A binder at this site on the pyridoxamine 5'-phosphate oxidase-related FMN-binding protein from Catenulispora faces two kinds of chemistry at once. Methionines and aromatic rings offer nonpolar surface to bury, while the lysines, arginines and acids among them need water or a polar partner.

Target sequence: MELLDHLSDADRQRVLGRLNSNLMVWLTTVRPDGQPVSVPVWFLAREDGTLLIYSRANKAKLANIAANPKVSLGLDVTDIGRNIVRLEGVAHHDPSLPRAHEHPAFLAKYIERMGAMFDTPENFGDQFTAGLVIQLTKVYVG

Starting minibinder, 78 residues: QNPPKSYTSEEAKEYVKDIIKMYYLLIILNDDDDEGSDEEVRKEKIEFVSSLFRRLKRLGADPDPEIYLILAAFLKNN

Co-folded model of the target and the binder:
């Protein structure tokens, strides 16, 4: 992921480790009236420097991205703000993506949670039908 | 000498807490008062609560007071 080339080796490994292991990220989008809204989502970091997110259809985040594709993402922080990872990117809805349960890497990351929460991966994929791709543009580490 | 895959009662409780939290994050906090159907949202919440009791039974866990407080807060906010 070339986005991380300016980081020290330690910081790069920490960011990659968190992108691979963390299950949730806060996605911030902007409503047409200018109000930022942050919601938690599942995500897959891909080798090409993108994040893959699956959303339910007709959610505000989809309309917000269509009107303003600029997004911010934050992983959880400690109570004193250690281990900060914050990202910026450009998002779009990609209707050509496979369903979540048919995407091998996304399925591998979430298969246990899909089963526990939705009984089968197919049930998750049939509910979360909108695939979003976020091209990452900046990373901030603390 | 690999033990079979199983849960202790405490592991089962912690697993259920994680599932409740993740469902709350994915479904409830993403429910942003769009023009979506209130009835469909209500059905999803009821189905989640019902399925949660079935999953607790399958895991052999009695919910502790913390789990009941989480469920009560979920139902109260709906």
């Amino acid at each position: 992921m070339e986005l991380l080339d300016h980081l020290s080796d330690a910081d790069r490994q920490r960011v990659l480790g968190r992108l691979n292991s963390n299950l949730m990220v806060w996605l911030t989008t902007v409503r047409p009236d200018g109000q930022p809204v942050s919601v938690p989502v599942w995500f897959l970091a891909r080798e090409d420097g993108t994040l893959l997110i699956y959303s339910r259809a007709n959610k505000a985040k989809l309309a917000n991205i269509a009107a303003n594709p600029k997004v911010s993402l934050g992983l959880d922080v400690t109570d004193i703000g250690r281990n900060i990872v914050r990202l910026e990117g450009v998002a779009h809805h990609d209707p050509s993506l496979p369903r979540a349960h048919e995407h091998p890497a996304f399925l591998a990351k979430y298969i246990e949670r899909m089963g526990a929460m939705f009984d089968t991966p197919e049930n998750f994929g049939d509910q979360f039908t909108a695939g979003l791709v976020i091209q990452l543009t900046k990373v901030y580490v603390g | 000498q690999n033990p079979p895959k199983s849960y202790t009662s405490e592991e089962a409780k912690e697993y259920v807490k994680d599932i409740i939290k993740m469902y709350y994050l994915l479904i409830i906090l993403n429910d942003d008062d769009d023009e979506g159907s209130d009835e469909e949202v209500r059905k999803e919440k009821i189905e989640f609560v019902s399925s949660l009791f079935r999953r607790l039974k399958r895991l052999g866990a009695d919910p502790d007071p913390e789990i009941y407080l989480i469920l009560a807060a979920f139902l109260k906010n709906n």

All structures and binding effects here are computed, and none has been measured. Each round is compared with the parent sequence, meaning the best design so far, and edits always refer to the binder.

Round 1 is L26Q/I27W, in helix 1. Binder L26 rests against target M24, W42 and M117, and I27 against target F128. The pair is predicted to be deleterious. No reliable pose emerges, so it is only an inference that a polar amide suits this nonpolar patch poorly or that the indole is too large.

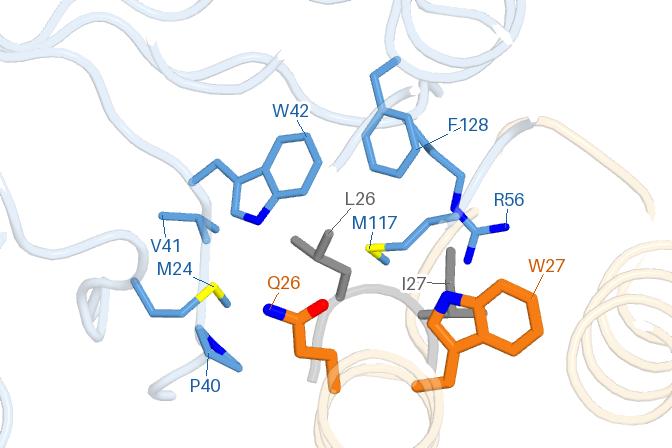
L26Q/I27W overlaid on the parent pose near target M24, W42, M117 and F128, with old side chains gray, new ones orange and target residues blue. Throughout, dashed lines are the polar contacts of just the one model drawn; the text follows the consensus of the predictions, so the two can differ.

Round 2 makes Y23F/D31M. Binder Y23 lies on target M117, and loop residue D31 forms a salt bridge with target K59. The variant comes out behind in the prediction, and its placement is uncertain. Losing the charge pair may matter, but that cannot be separated from losing the tyrosine hydroxyl.

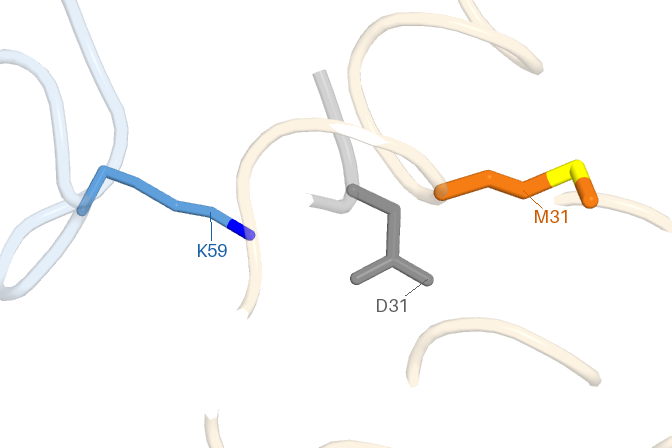
D31M beside target K59.

Round 3 tries Y15N/N30M. Binder Y15 grazes target E112 and A116, while N30 touches target V39 and hydrogen bonds to K61 and the P40 backbone. These edits are predicted to impair binding and yield no dependable pose. A methionine side chain cannot reproduce the amide's hydrogen bonds, a plausible cost, though removing the tyrosine ring may also count.

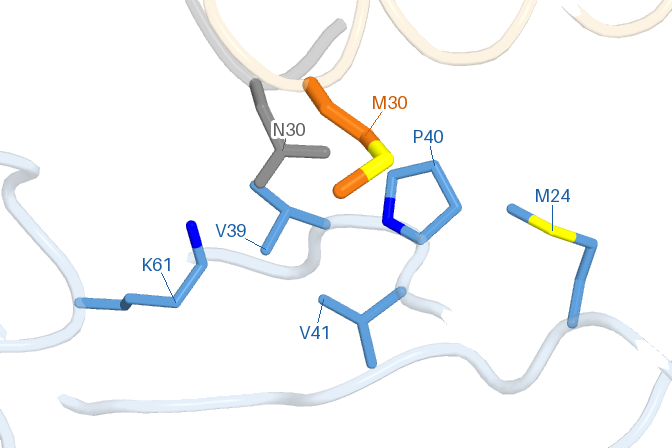
N30M overlaid on the parent pose near target V39, P40 and K61.

Round 4 edits helix 2 with E47S/L52M, where neither original residue keeps steady contact with the target. The change is predicted to be beneficial and enters the parent sequence. M52 brushes target A116, and S47 still has no regular partner. Elsewhere, the binder's N-terminal segment reaches target E112 and R113, while binder R55 loses its salt bridge to target D119. The contacts of the edited residues do little to explain the gain.

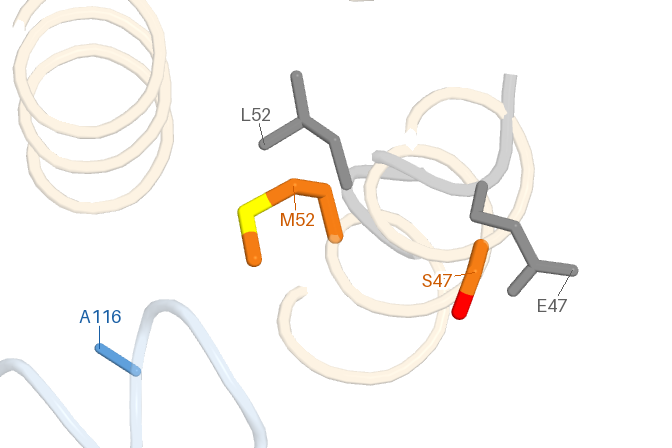
E47S/L52M with target A116.

Round 5 combines Y23F/R55H. Binder Y23 contacts target M117, while R55 touches target A116 and hydrogen bonds to the G115 backbone. This variant is expected to be a much stronger binder and becomes the parent sequence. F23 stays on target M117, and H55 lies against target E112, G115 and A116. Binder Y15 and F48 also pick up target A116 and M117, respectively. A compact ring in place of arginine may let the helices settle better, although neither edit is isolated.

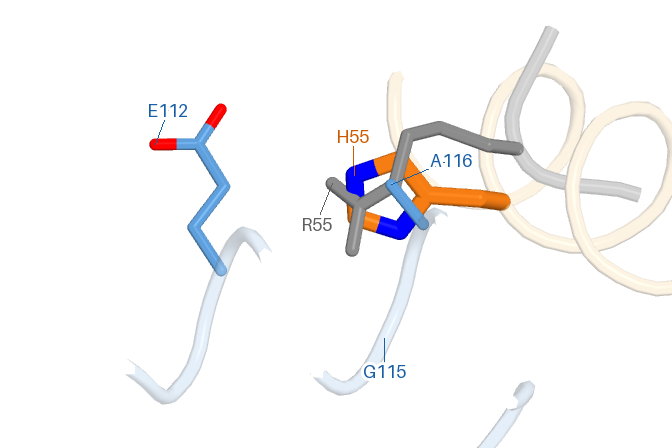
R55H near target E112, G115 and A116, with the old binder overlaid on the new pose.

Round 6 introduces I27V/S51A. Binder I27 now touches target F118, and S51 meets target F118 and D119, hydrogen bonding to the latter's backbone. The pair is predicted to be neutral and is not carried forward. Both smaller residues keep their neighbours, though the hydrogen bond disappears, which suggests that modest trimming is tolerated here.

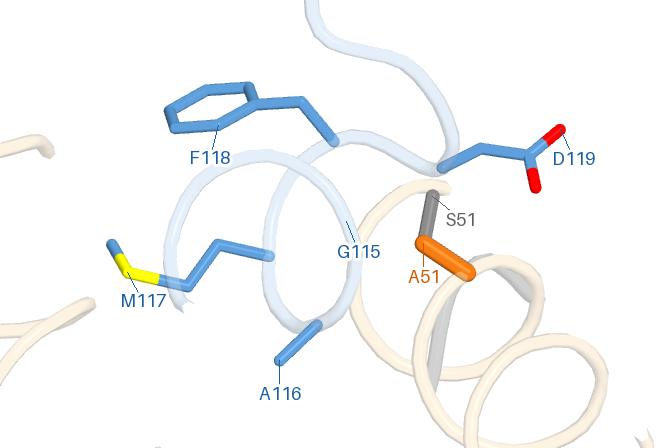
S51A alongside target G115 through D119.

Round 7 is F23Y/I27Q, replacing residues that rest on target M117 and F118, respectively. It comes out far behind in the prediction. Y23 retains target M117, but Q27 leaves F118 to hydrogen bond with target R56. Binder L26 also loses F118, and N30 loses its bond to the target P40 backbone. The new polar contact seems a poor exchange, and the restored hydroxyl may add to the cost.

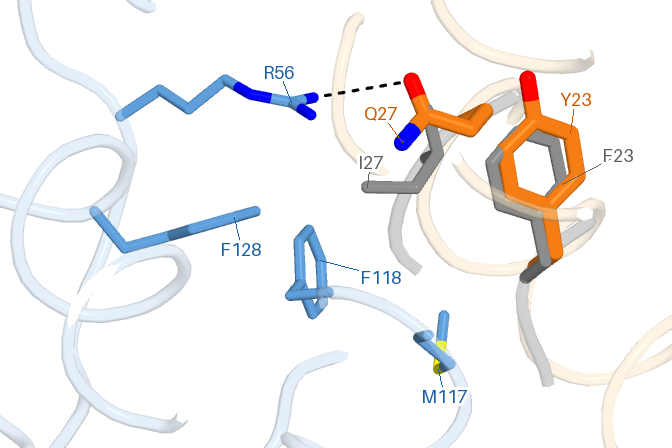
F23Y/I27Q with target R56, M117, F118 and F128.

Round 8 brings F23V/S51K, at the ring on target M117 and the serine against target F118 and D119. The edits are predicted to impair binding severely, and the complex cannot be modelled with confidence. Lysine could in principle pair with D119, but it may be too long for a place occupied by serine, while valine offers less reach than phenylalanine.

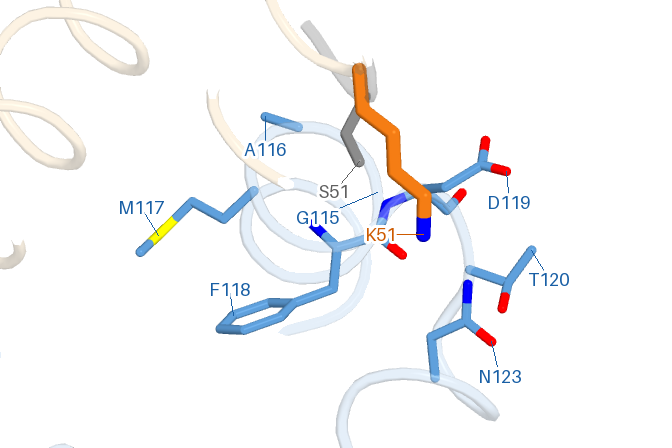
S51K overlaid on the parent pose near target G115 through T120 and N123.

Round 9 makes D32I/F48Y. Binder D32 touches target V39 from the loop, and F48 touches target M117 from helix 2. The result is expected to be a much weaker binder. I32 finds no lasting contact, Y48 remains on M117, and binder D34 engages target K59 and A60. An unfavorable loop rearrangement or a hydroxyl beside nonpolar surface could be responsible.

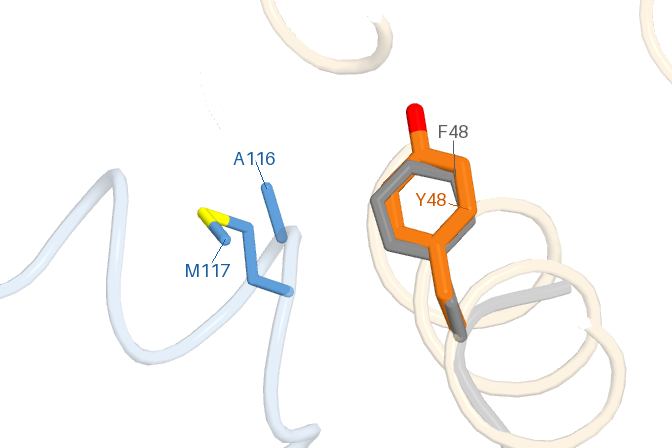
F48Y next to target A116 and M117.

Round 10 tries F23A/D32E, whose original residues contact target M117 and V39, respectively. The combination is predicted to be strongly deleterious. E32 extends over target V37, V39 and A60, but A23 scarcely reaches M117. Binder I19 loses M117 too, and binder N30 loses V39. Thinner cover over the target methionine is a likely cost, although both variants altering D32 fare badly, so the loop may contribute.

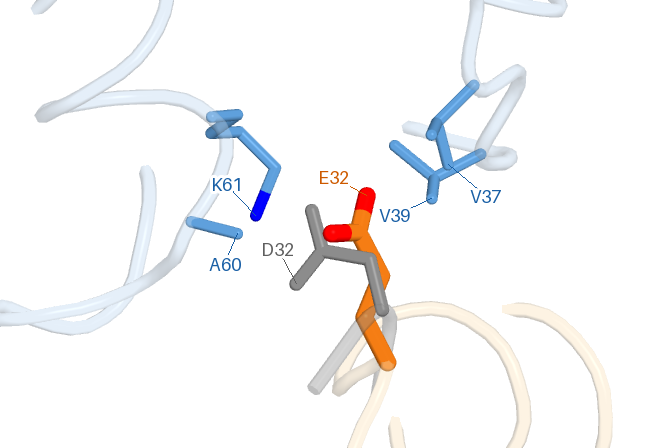
D32E among target V37, V39, A60 and K61.

Round 11 is I27Y/D33L. Binder I27 sits on target F118, and loop residue D33 on target A60. In the prediction, this variant falls well behind. Y27 lies against target R56 instead, and L33 has no steady partner. Binder F23 and L26 lose target M117 and F118, respectively, suggesting that the larger ring, the altered loop or both unsettle helix 1.

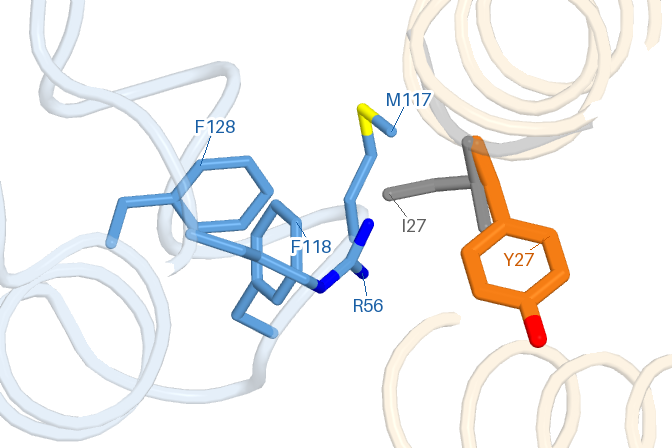
I27Y with target R56, M117, F118 and F128.

Round 12 introduces M22Y/L26Y. Binder M22 nestles among target L23, M24, W42, R113 and M117, and L26 meets target W42, M117 and F118. The edits are predicted to impair binding greatly. Y26 adds target V41, F124 and F128, while Y22 loses W42. A wider reach need not mean a better fit: the rigid rings may crowd this patch or bury hydroxyls without partners.

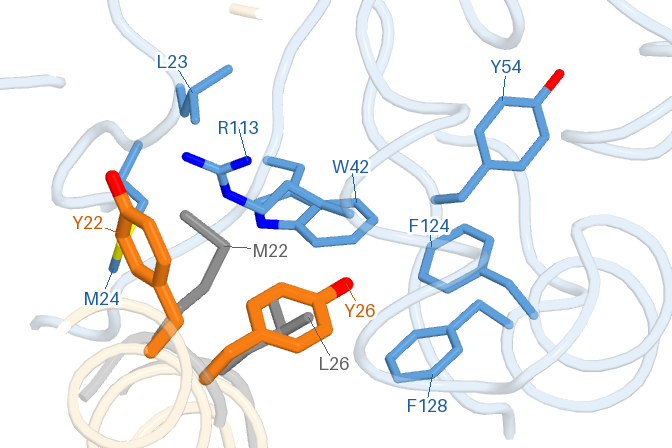
M22Y/L26Y near target L23, M24, W42, R113, F124 and F128.

Round 13 pairs I27W/H55N. Binder I27 contacts target F118, and H55 spans target E112, G115 and A116. A far weaker binder is expected. W27 reaches target R56, F118 and F128, but binder L26 and S51 both lose F118. N55 trades the histidine's packing for a hydrogen bond to the target A116 backbone. The indole may displace its neighbours, and the lost histidine ring may matter as well.

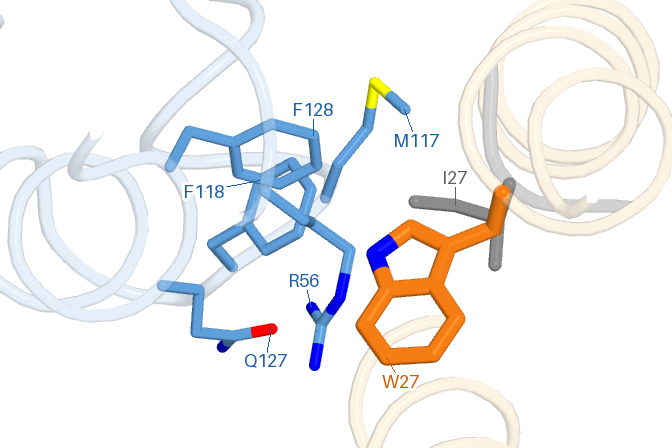
I27W among target R56, M117, F118, Q127 and F128.

Round 14 makes M22S/L26I, changing two residues that share target W42 and M117. The variant comes out about level in the prediction, so the parent sequence stays. S22 keeps M117 and hydrogen bonds to target R113, I26 touches target V41 and W42, and binder D18 gains a salt bridge to R113. These polar contacts may offset the reduced nonpolar packing.

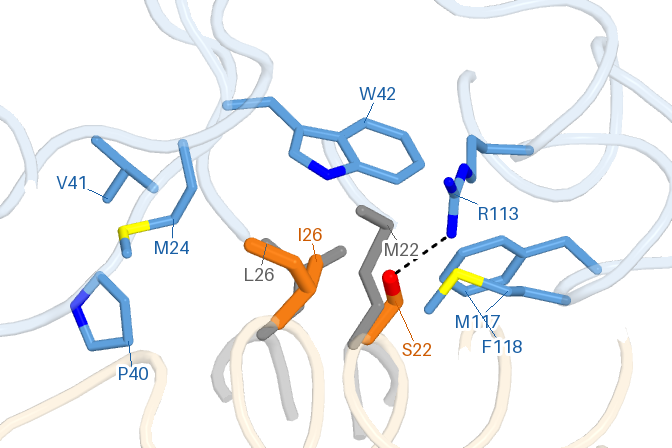
M22S/L26I near target M24, V41, W42, R113 and M117.

Round 15 is I19M/D31M. Binder I19 rests on target R113, A116 and M117, while D31 now only skims target K59. The pair is predicted to improve binding and joins the parent sequence. M19 keeps R113 and A116, and M31 remains marginal. Binder L29 gains target W26, the N30 backbone bonds to target K59, and D32 bonds to the target A60 backbone, although binder F23 loses M117. Better seating around the loop may explain the gain. Unlike in round 2, D31M removes no salt bridge here, which could help account for the different outcome.

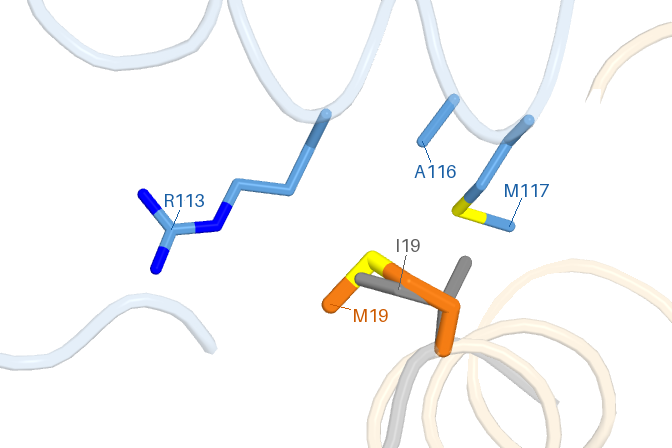
I19M beside target R113, A116 and M117.

Round 16 tries M22Y/F48I. Binder M22 still lies among target L23, M24, W42, R113 and M117, and F48 also covers M117. These edits are predicted to be highly deleterious. Y22 hydrogen bonds to W42 but gives up M24 and M117, and I48 hardly reaches M117. Both variants containing Y22 fare badly, hinting at a poor fit for the ring, though each carries a second edit.

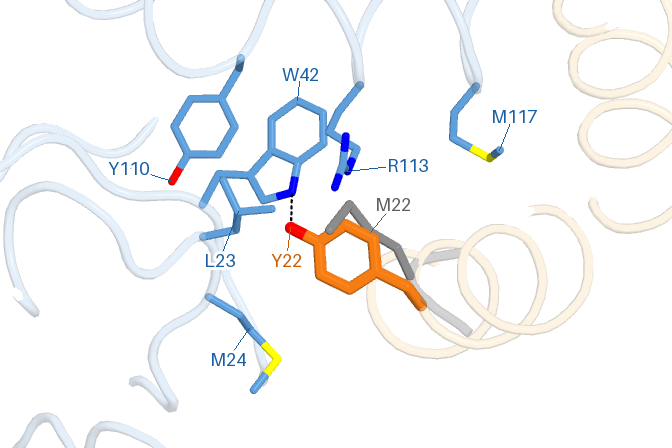
M22Y with target L23, M24, W42, Y110, R113 and M117.

Round 17 introduces L26K/L29M. Binder L26 contacts target W42, M117 and F118, and L29 contacts target W26 and P40. The prediction puts this variant far behind, with no trustworthy pose. Burying a charge in a nonpolar patch is the likely problem, echoing the glutamine of round 1, but a cost from L29M cannot be excluded.

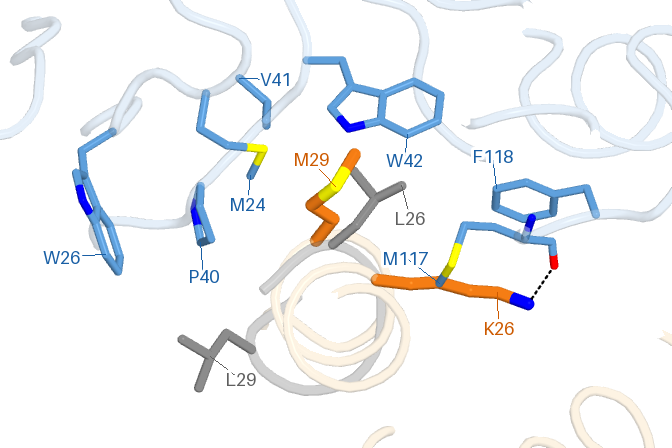
L26K/L29M overlaid on the parent pose near target W26, P40, W42, M117 and F118.

The best design is the one from round 15, carrying I19M/Y23F/D31M/E47S/L52M/R55H. It comes out far ahead of the start in the prediction, with a confidently modelled interface.

Final sequence: QNPPKSYTSEEAKEYVKDMIKMFYLLIILNMDDDEGSDEEVRKEKISFVSSMFRHLKRLGADPDPEIYLILAAFLKNN

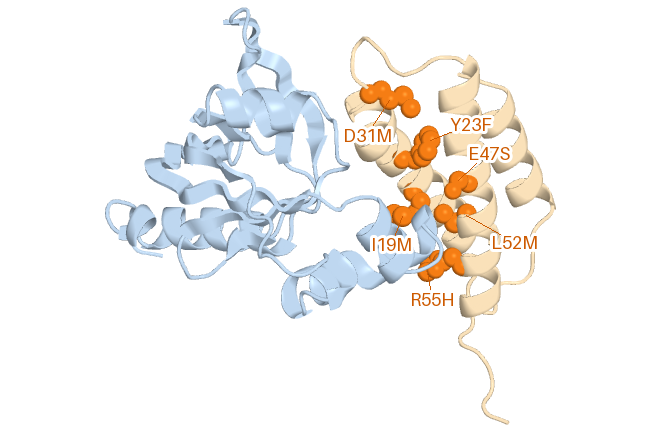
The whole final complex, with the target pale blue, the binder pale orange and side chains that differ from the start as orange spheres.

The predictions favor a nonpolar helix 1 face laid across target M24, P40, W42 and A116 through F118. Binder Y15, M19, M22, L25, L26, I27 and L29 supply it, mostly through medium-sized side chains. Valine appears tolerated at 27, as does serine at 22 when accompanied by isoleucine at 26. Phenylalanine is retained at 23, although its own contribution is unresolved. On helix 2, the favored set is F48 on target M117, a small residue at 51, and M52 and H55 against target A116.

Around that core, the predictions favor matched polar groups. Binder N30 hydrogen bonds to target P40, K59 and K61, and D32 to the target A60 backbone. Binder acids D33, E35 and E44 pair with target R31, K59 and R56, respectively, while binder R54 and R58 pair with target D119.

Because every edit comes paired with another, the cautions are inferences. The predictions disfavor glutamine or lysine at binder position 26, tyrosine at 22 or 26, aromatic rings or glutamine at 27, small residues at 23, lysine at 51, and the tested replacements of N30, D32, F48 and H55. Above all, they favor keeping target M117 and F118 covered over reaching for new contacts at their expense.